Q: How does a minibinder grip a site where exposed hydrophobic strands lie between a loop offering backbone hydrogen bonds and a helix bearing charges? The target is a VRR-NUC domain-containing protein.

Target sequence: MAEIRESKLERAASDWAEADGWLQFKFVSPGTTGVPDRLYIKNGVVVFGEWKRPGEEPTEQQYKRMKEMKKHGAIVFWWDNLADFRRDLRQAVSSR

Starting binder: DEFVEKARKAMKEIAKEQGNPELEILSEINGRAFAFVLKLKAEDLIEKGKEEEAYKYILETFREINRELIKFLEKQ

Backbone model:
Amino acid sequence: MAEIRESKLERAASDWAEADGWLQFKFVSPGTTGVPDRLYIKNGVVVFGEWKRPGEEPTEQQYKRMKEMKKHGAIVFWWDNLADFRRDLRQAVSSR
Amino acid sequence: DEFVEKARKAMKEIAKEQGNPELEILSEINGRAFAFVLKLKAEDLIEKGKEEEAYKYILETFREINRELIKFLEKQ
């Protein structure tokens, strides 16, 4: 079920982040595309993120926006699997 | 960017208004990045000349994030 798989992945990510003590937030965008829509906060560390279907990569516009965010001091990732997600969040809060 | 800086300053005032030290520290450390990201999300509104709507979106979203963070911290 490819359509549901991204939803199942995001639910599993949400469950793990909650258990690991992260505040989570999903932005409601007024129309702009290509900007990550997930926010994770723990211990003063803020992480922005975008979920993709397994094997799917960000578009050129998504990559451009993530680069812009990084230039302005944002910690930002994209994920298509839980292992990378968990690693990235753990490392972000450890590196504080 | 004058719009981002205006938004950042307003977000700082919102954090002070809520009186939670964690929000003030978060706003100080992350405020420019937050303001920039929220401005990017509202960029279509800005390009259409709807800057007041964009500004309101940014501040309302920041207030919502702050409310959720306060609730989250209270349950820690």

A: The binder lays its second and third helices across that surface. All structures and shifts in binding here are computed predictions, with no measurement to confirm them. Each candidate is compared with its parent, the best design so far.

Q: What does Lys41 to Met do in the binder's second helix?

A: It is expected to give a stronger binder, which becomes the parent. Methionine gives up lysine's hydrogen bonds to the backbone of target Val35 and Pro36, but stays against Phe27 and Val35 and adds a backbone bond to Ser29. These greasy neighbours probably prefer an uncharged chain of similar size.

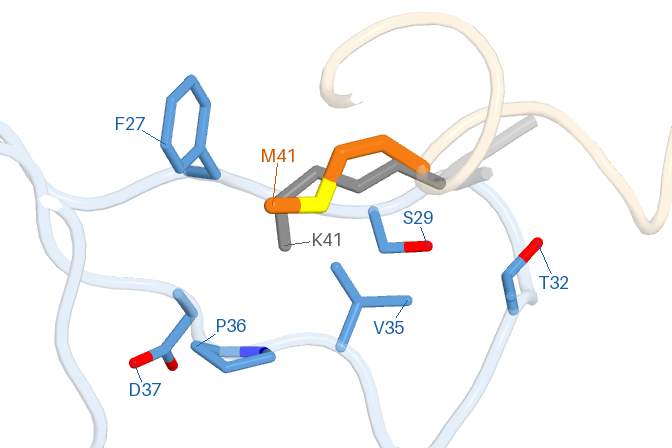
Lys41 to Met near target Phe27 and Val35, with the old side chain gray, the new orange and target residues blue. The close-ups each come from a single predicted structure, whose polar contacts are dashed; a bond that most other predictions lack is treated as absent in the text.

Q: And Ala33 to Gln, on the same helix?

A: A weaker binder is expected, so alanine stays. Glutamine keeps contact with target Gly73 and Ala74 and hydrogen-bonds to the Gly73 backbone, but binder Met41 loses its bond to target Ser29. The new bond may not repay that loss.

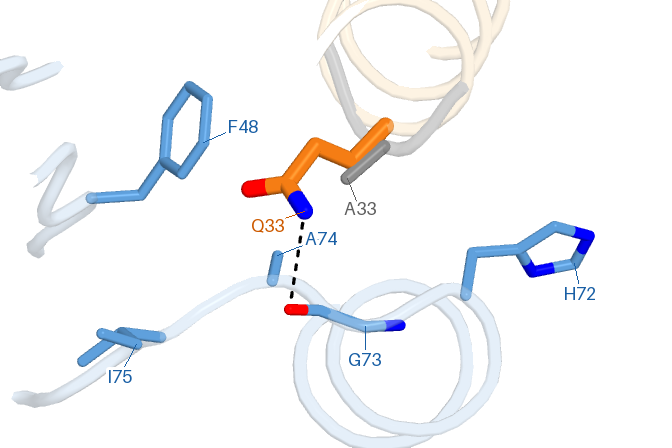
Ala33 to Gln beside target Gly73 and Ala74.

Q: What about Val37 to Ile, Leu40 to Phe and Leu69 to Asn?

A: This candidate is expected to be a far weaker binder. Phe40 trades target Val35 for Glu68 and Met69, apparently displacing binder Phe36 from them. Asn69 puts a polar amide against target Leu23, while Ile37 adds contact with target Ala74. No single mutation can be blamed.

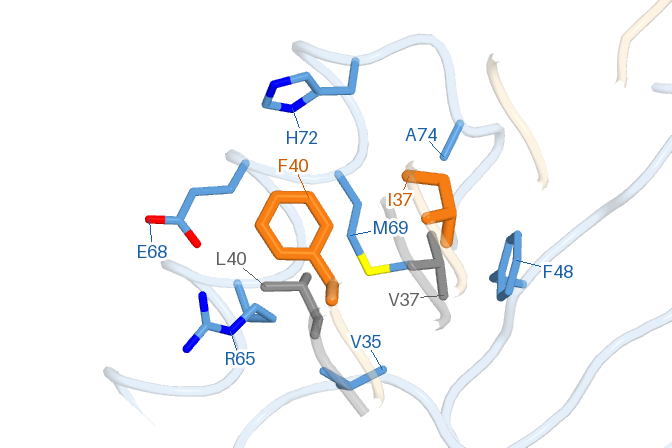
Leu40 to Phe and Val37 to Ile near target Val35, Phe48 and Met69.

Q: Asn30 to Arg, Leu38 to Gln and Asp44 to Leu?

A: A far weaker binder is expected, and it cannot be placed reliably on the target. In the parent, Asn30 bonds to the target's Gly44 backbone, Leu38 meets its Phe27, and Asp44 lies against its Gly31 and Thr32. Disturbing any of these could matter.

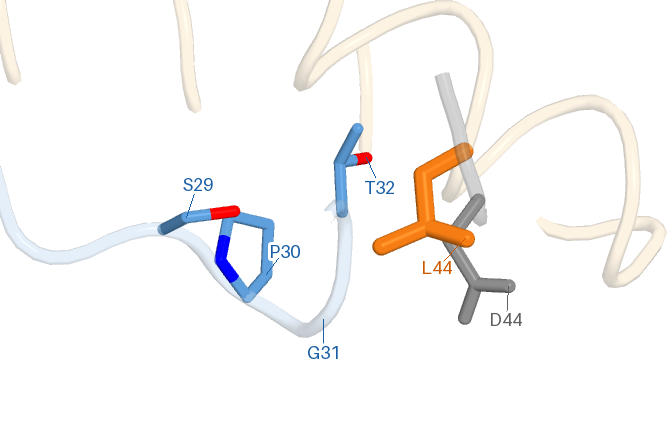
Asp44 to Leu, laid onto the parent's pose, near target Gly31 and Thr32.

Q: How does Leu69 to Val fare, on the third helix?

A: It is expected to make a weaker binder. Both side chains touch target Leu23, so the contacts offer no clear explanation, though the shorter, beta-branched valine may fit less snugly or suit the helix less.

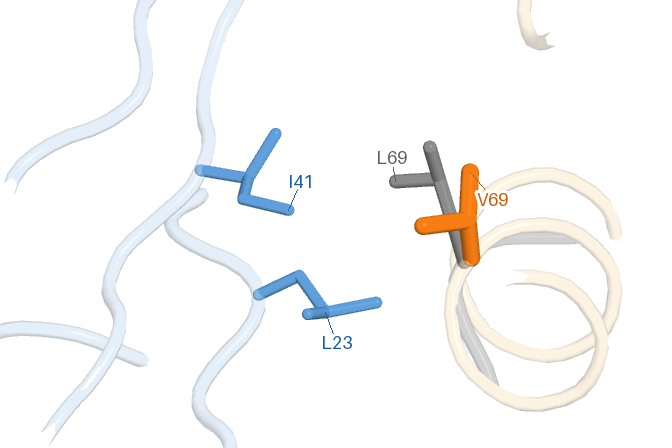
Leu69 to Val near target Leu23 and Ile41.

Q: Met41 to Trp with Gln76 to Met?

A: The expectation is a much weaker binder. Trp41 reaches target Phe48 and bonds to the Pro36 backbone, but its backbone bonds to Ser29 and Thr32 vanish, and binder Leu38 leaves target Phe27. The large indole may crowd the site. At the binder's tail, position 76 also loses a faint contact with target Gly21.

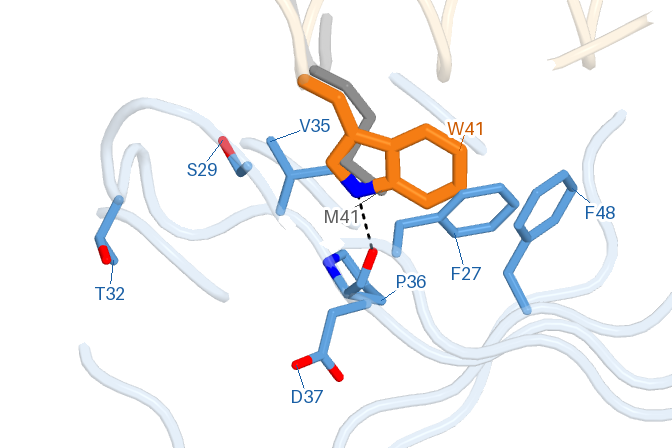
Met41 to Trp among target Phe27, Val35 and Phe48.

Q: Leu26 to Ile, Asp44 to Tyr and Tyr57 to Ala?

A: Together they are expected to yield a weaker binder. Ile26 keeps target Ile41 and Val46 as neighbours, but Ala57 lacks tyrosine's bond to the target's Val28 backbone and its contact with Pro30. Tyr44 meets that proline while leaving target Gly31 and Thr32. A looser hold on this loop is a plausible cause.

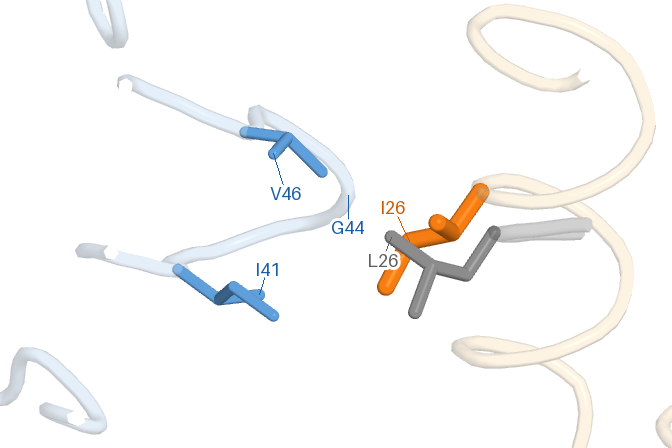
Leu26 to Ile near target Ile41, Gly44 and Val46.

Q: Met11 to Phe, in the first helix, with Ser27 to Ala, in the second?

A: This is expected to be a stronger binder, and both mutations join the parent. Neither position steadily touches the target, before or after, so they may help the binder's own fold. Elsewhere, binder Arg32 and Leu40 gain contact with target His72 and Arg65, respectively.

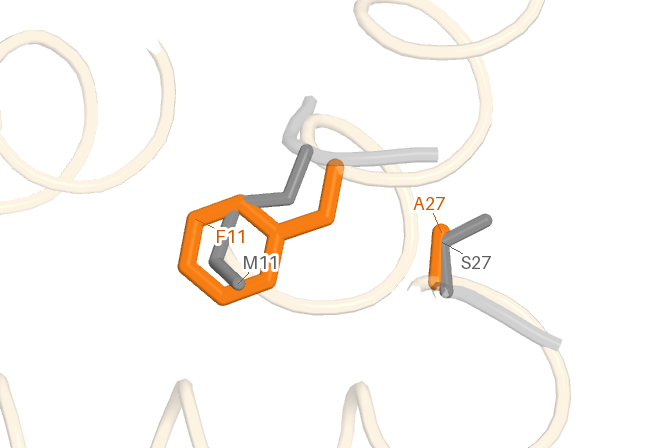
Met11 to Phe and Ser27 to Ala, with no target residue close enough to draw.

Q: What if Ala33 to Gln comes with Leu23 to Val and Glu47 to Lys?

A: A stronger binder is expected, and all three are carried forward. Gln33 again bonds to the target's Gly73 backbone, while binder positions 23 and 47 remain off the interface. Since glutamine alone was unfavourable earlier, the gain may come from its companions or the changed parent.

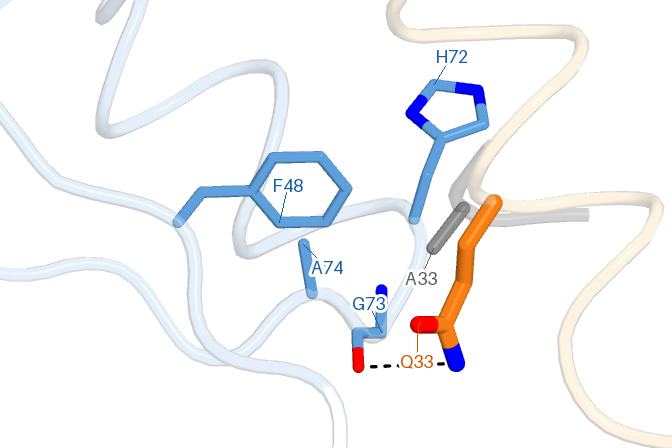
Ala33 to Gln near target His72, Gly73 and Ala74.

Q: Glu68 to Asp and Leu69 to Phe, on the third helix?

A: Predicted binding is about the same, so the parent stays. Asp68 still meets target Phe25, and Phe69 touches target Ile41 as well as Leu23. Backbone bonds lost at target Thr32 may offset the added contact.

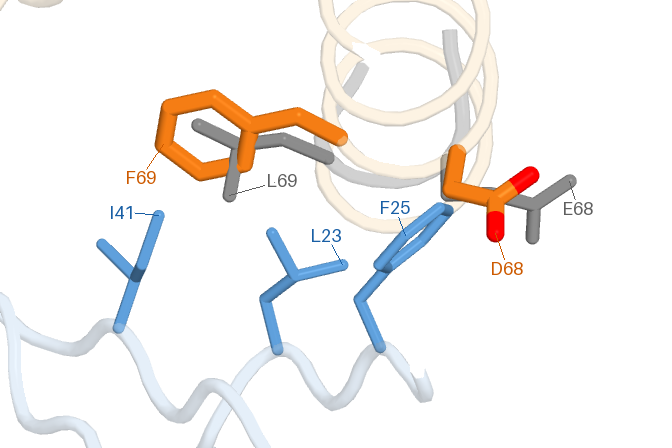
Leu69 to Phe and Glu68 to Asp near target Leu23, Phe25 and Ile41.

Q: Phe72 to Thr, further along that helix?

A: Little change in binding is expected, and it is not kept. Threonine retains target Leu23 but loses the ring's contacts with Glu18, Gly21 and Trp22. Those may contribute little, or a new bond from binder Gln76 to the target's Gly21 backbone may compensate.

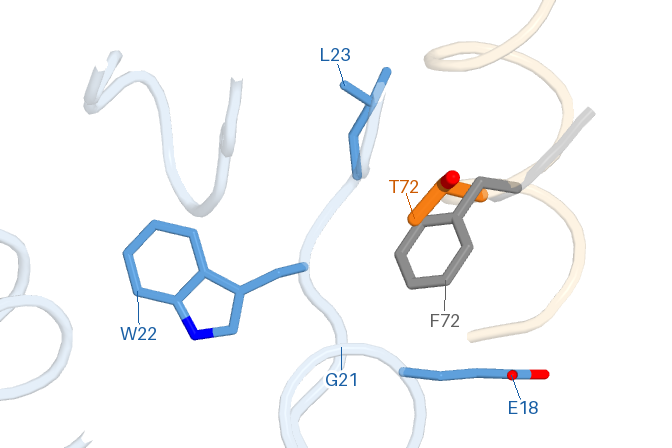
Phe72 to Thr near target Glu18, Trp22 and Leu23.

Q: And Met41 to Phe?

A: It is expected to bind about as well, so methionine remains. The ring keeps target Phe27 and Val35 and reaches Asp37, and the backbone bond to Thr32 survives. There seems to be room for a modest aromatic group.

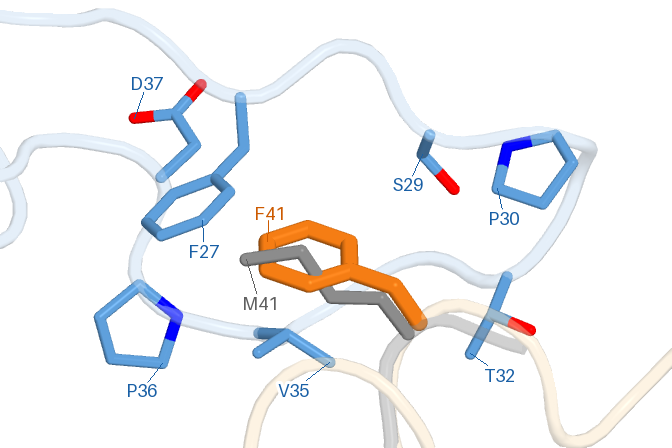
Met41 to Phe among target Phe27, Val35 and Asp37.

Q: Phe34 to Glu, Phe36 to Leu and Glu43 to Ser?

A: A far weaker binder is expected. Phe34 sits against target Leu39, Val46 and Phe48, an oily patch that charged glutamate only grazes. Leu36 keeps target His72 but loses Glu68 and Met69, and Ser43 forfeits the salt bridge to target Arg65. Each loss could contribute.

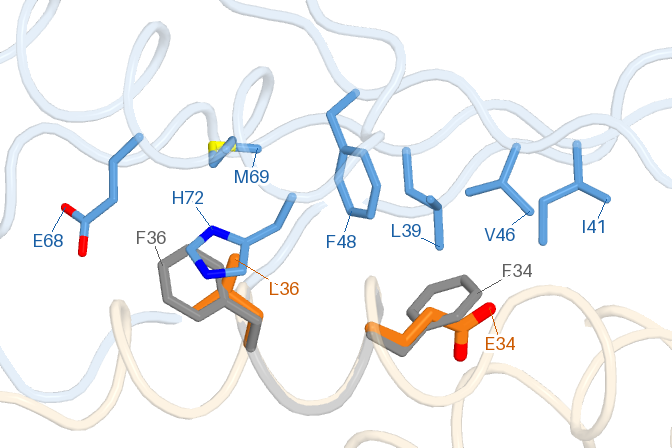
Phe36 to Leu and Phe34 to Glu near target Val46, Phe48 and His72.

Q: What does Glu64 to Thr do?

A: It leaves expected binding essentially level and is not adopted. Either residue rests against target Phe25 from the third helix, suggesting that the charge matters little.

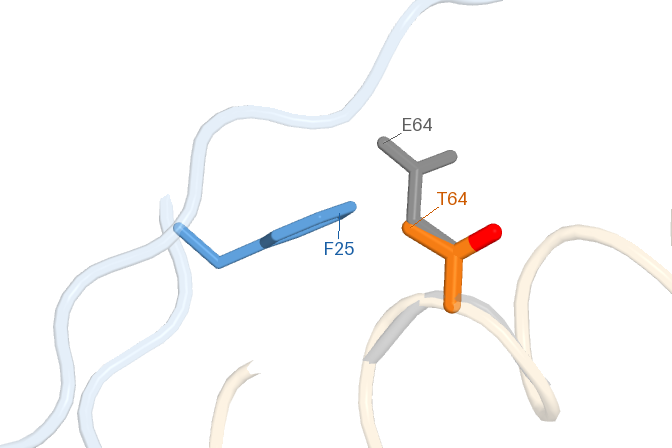
Glu64 to Thr beside target Phe25.

Q: Gln33 to Asn?

A: A comparable binder is expected, and the parent stands. The shorter amide loses the bond to target Gly73 and merely brushes that region, so the bond appears dispensable.

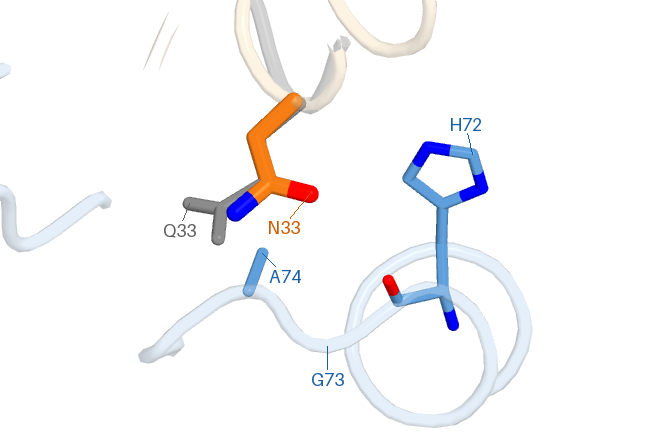
Gln33 to Asn near target His72, Gly73 and Ala74.

Q: Val37 to Ile by itself?

A: No real shift in binding is predicted, so valine stays. Both contact target Phe48 and Met69. This hints that Phe40 or Asn69 caused the earlier setback involving Ile37, although the parent has since changed.

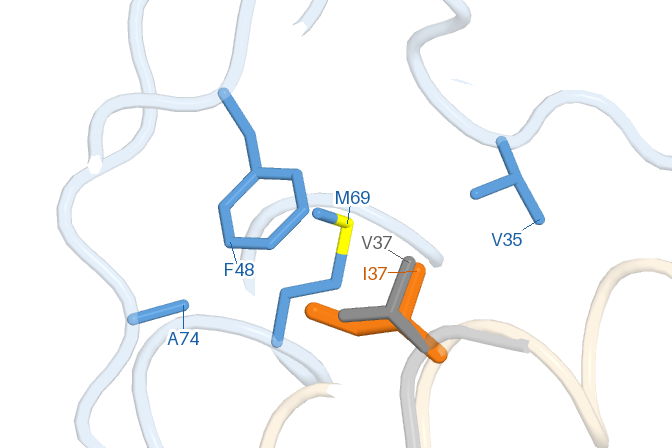
Val37 to Ile near target Phe48 and Met69.

Q: Phe36 to Gln, Ala42 to Lys and Glu43 to Pro?

A: This candidate is expected to be a much weaker binder, with no dependable bound structure. It removes the ring lying against the target's helix and the charge paired with target Arg65. Proline may also distort the binder's second helix, and Lys42 may crowd the target's loop.

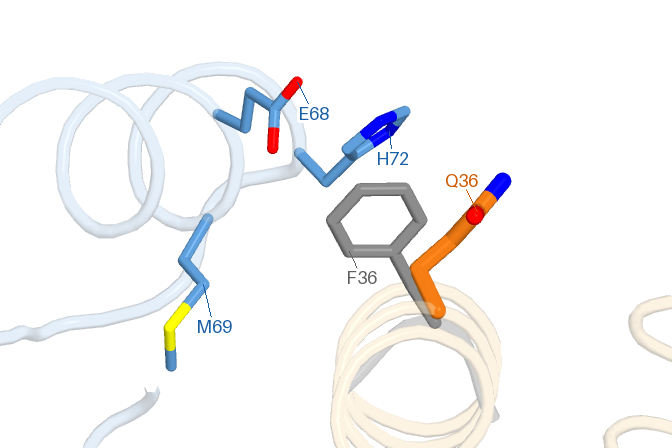
Phe36 to Gln near target Glu68, Met69 and His72.

Q: Which design comes out best overall?

A: The one combining Met11 to Phe, Leu23 to Val, Ser27 to Ala, Ala33 to Gln, Lys41 to Met and Glu47 to Lys. It is expected to be a far stronger binder than the start, and its interface is confidently predicted.

Final sequence: DEFVEKARKAFKEIAKEQGNPEVEILAEINGRQFAFVLKLMAEDLIKKGKEEEAYKYILETFREINRELIKFLEKQ

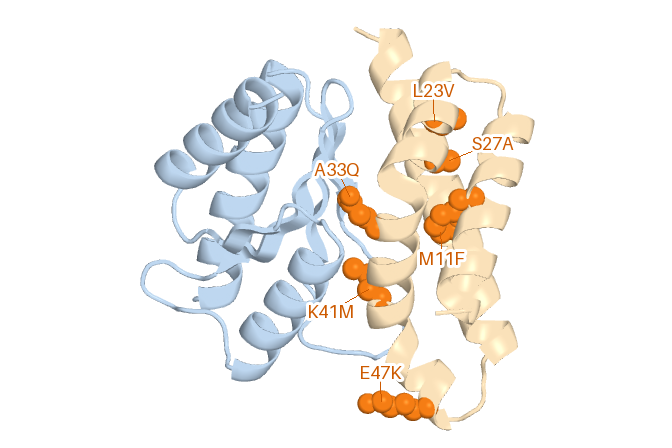
The final complex, with the target pale blue, the binder pale orange and side chains that differ from the start as orange spheres.

Q: What does this target want from a binder?

A: The predictions favor a hydrophobic centre: binder Phe34 over target Leu39, Val46 and Phe48; valine or isoleucine at 37 against target Phe48 and Met69; and methionine or phenylalanine at 41 beside target Phe27 and Val35. Binder Leu38 and Ile65 also cover target Phe27, while Leu69 meets target Leu23.

Around that centre, they favor keeping binder Phe36 on the target's helix, Glu43 paired with target Arg65, and Asp44 and Tyr57 holding the target's loop. Support for these, as for Phe34, comes from combined mutations. Binder positions 64 and 72 tolerate threonine, and positions off the interface are worth varying.

They disfavor valine at binder position 69 and, less certainly, charged or polar groups on the oily strands, phenylalanine at 40, tryptophan at 41 and proline within the second helix.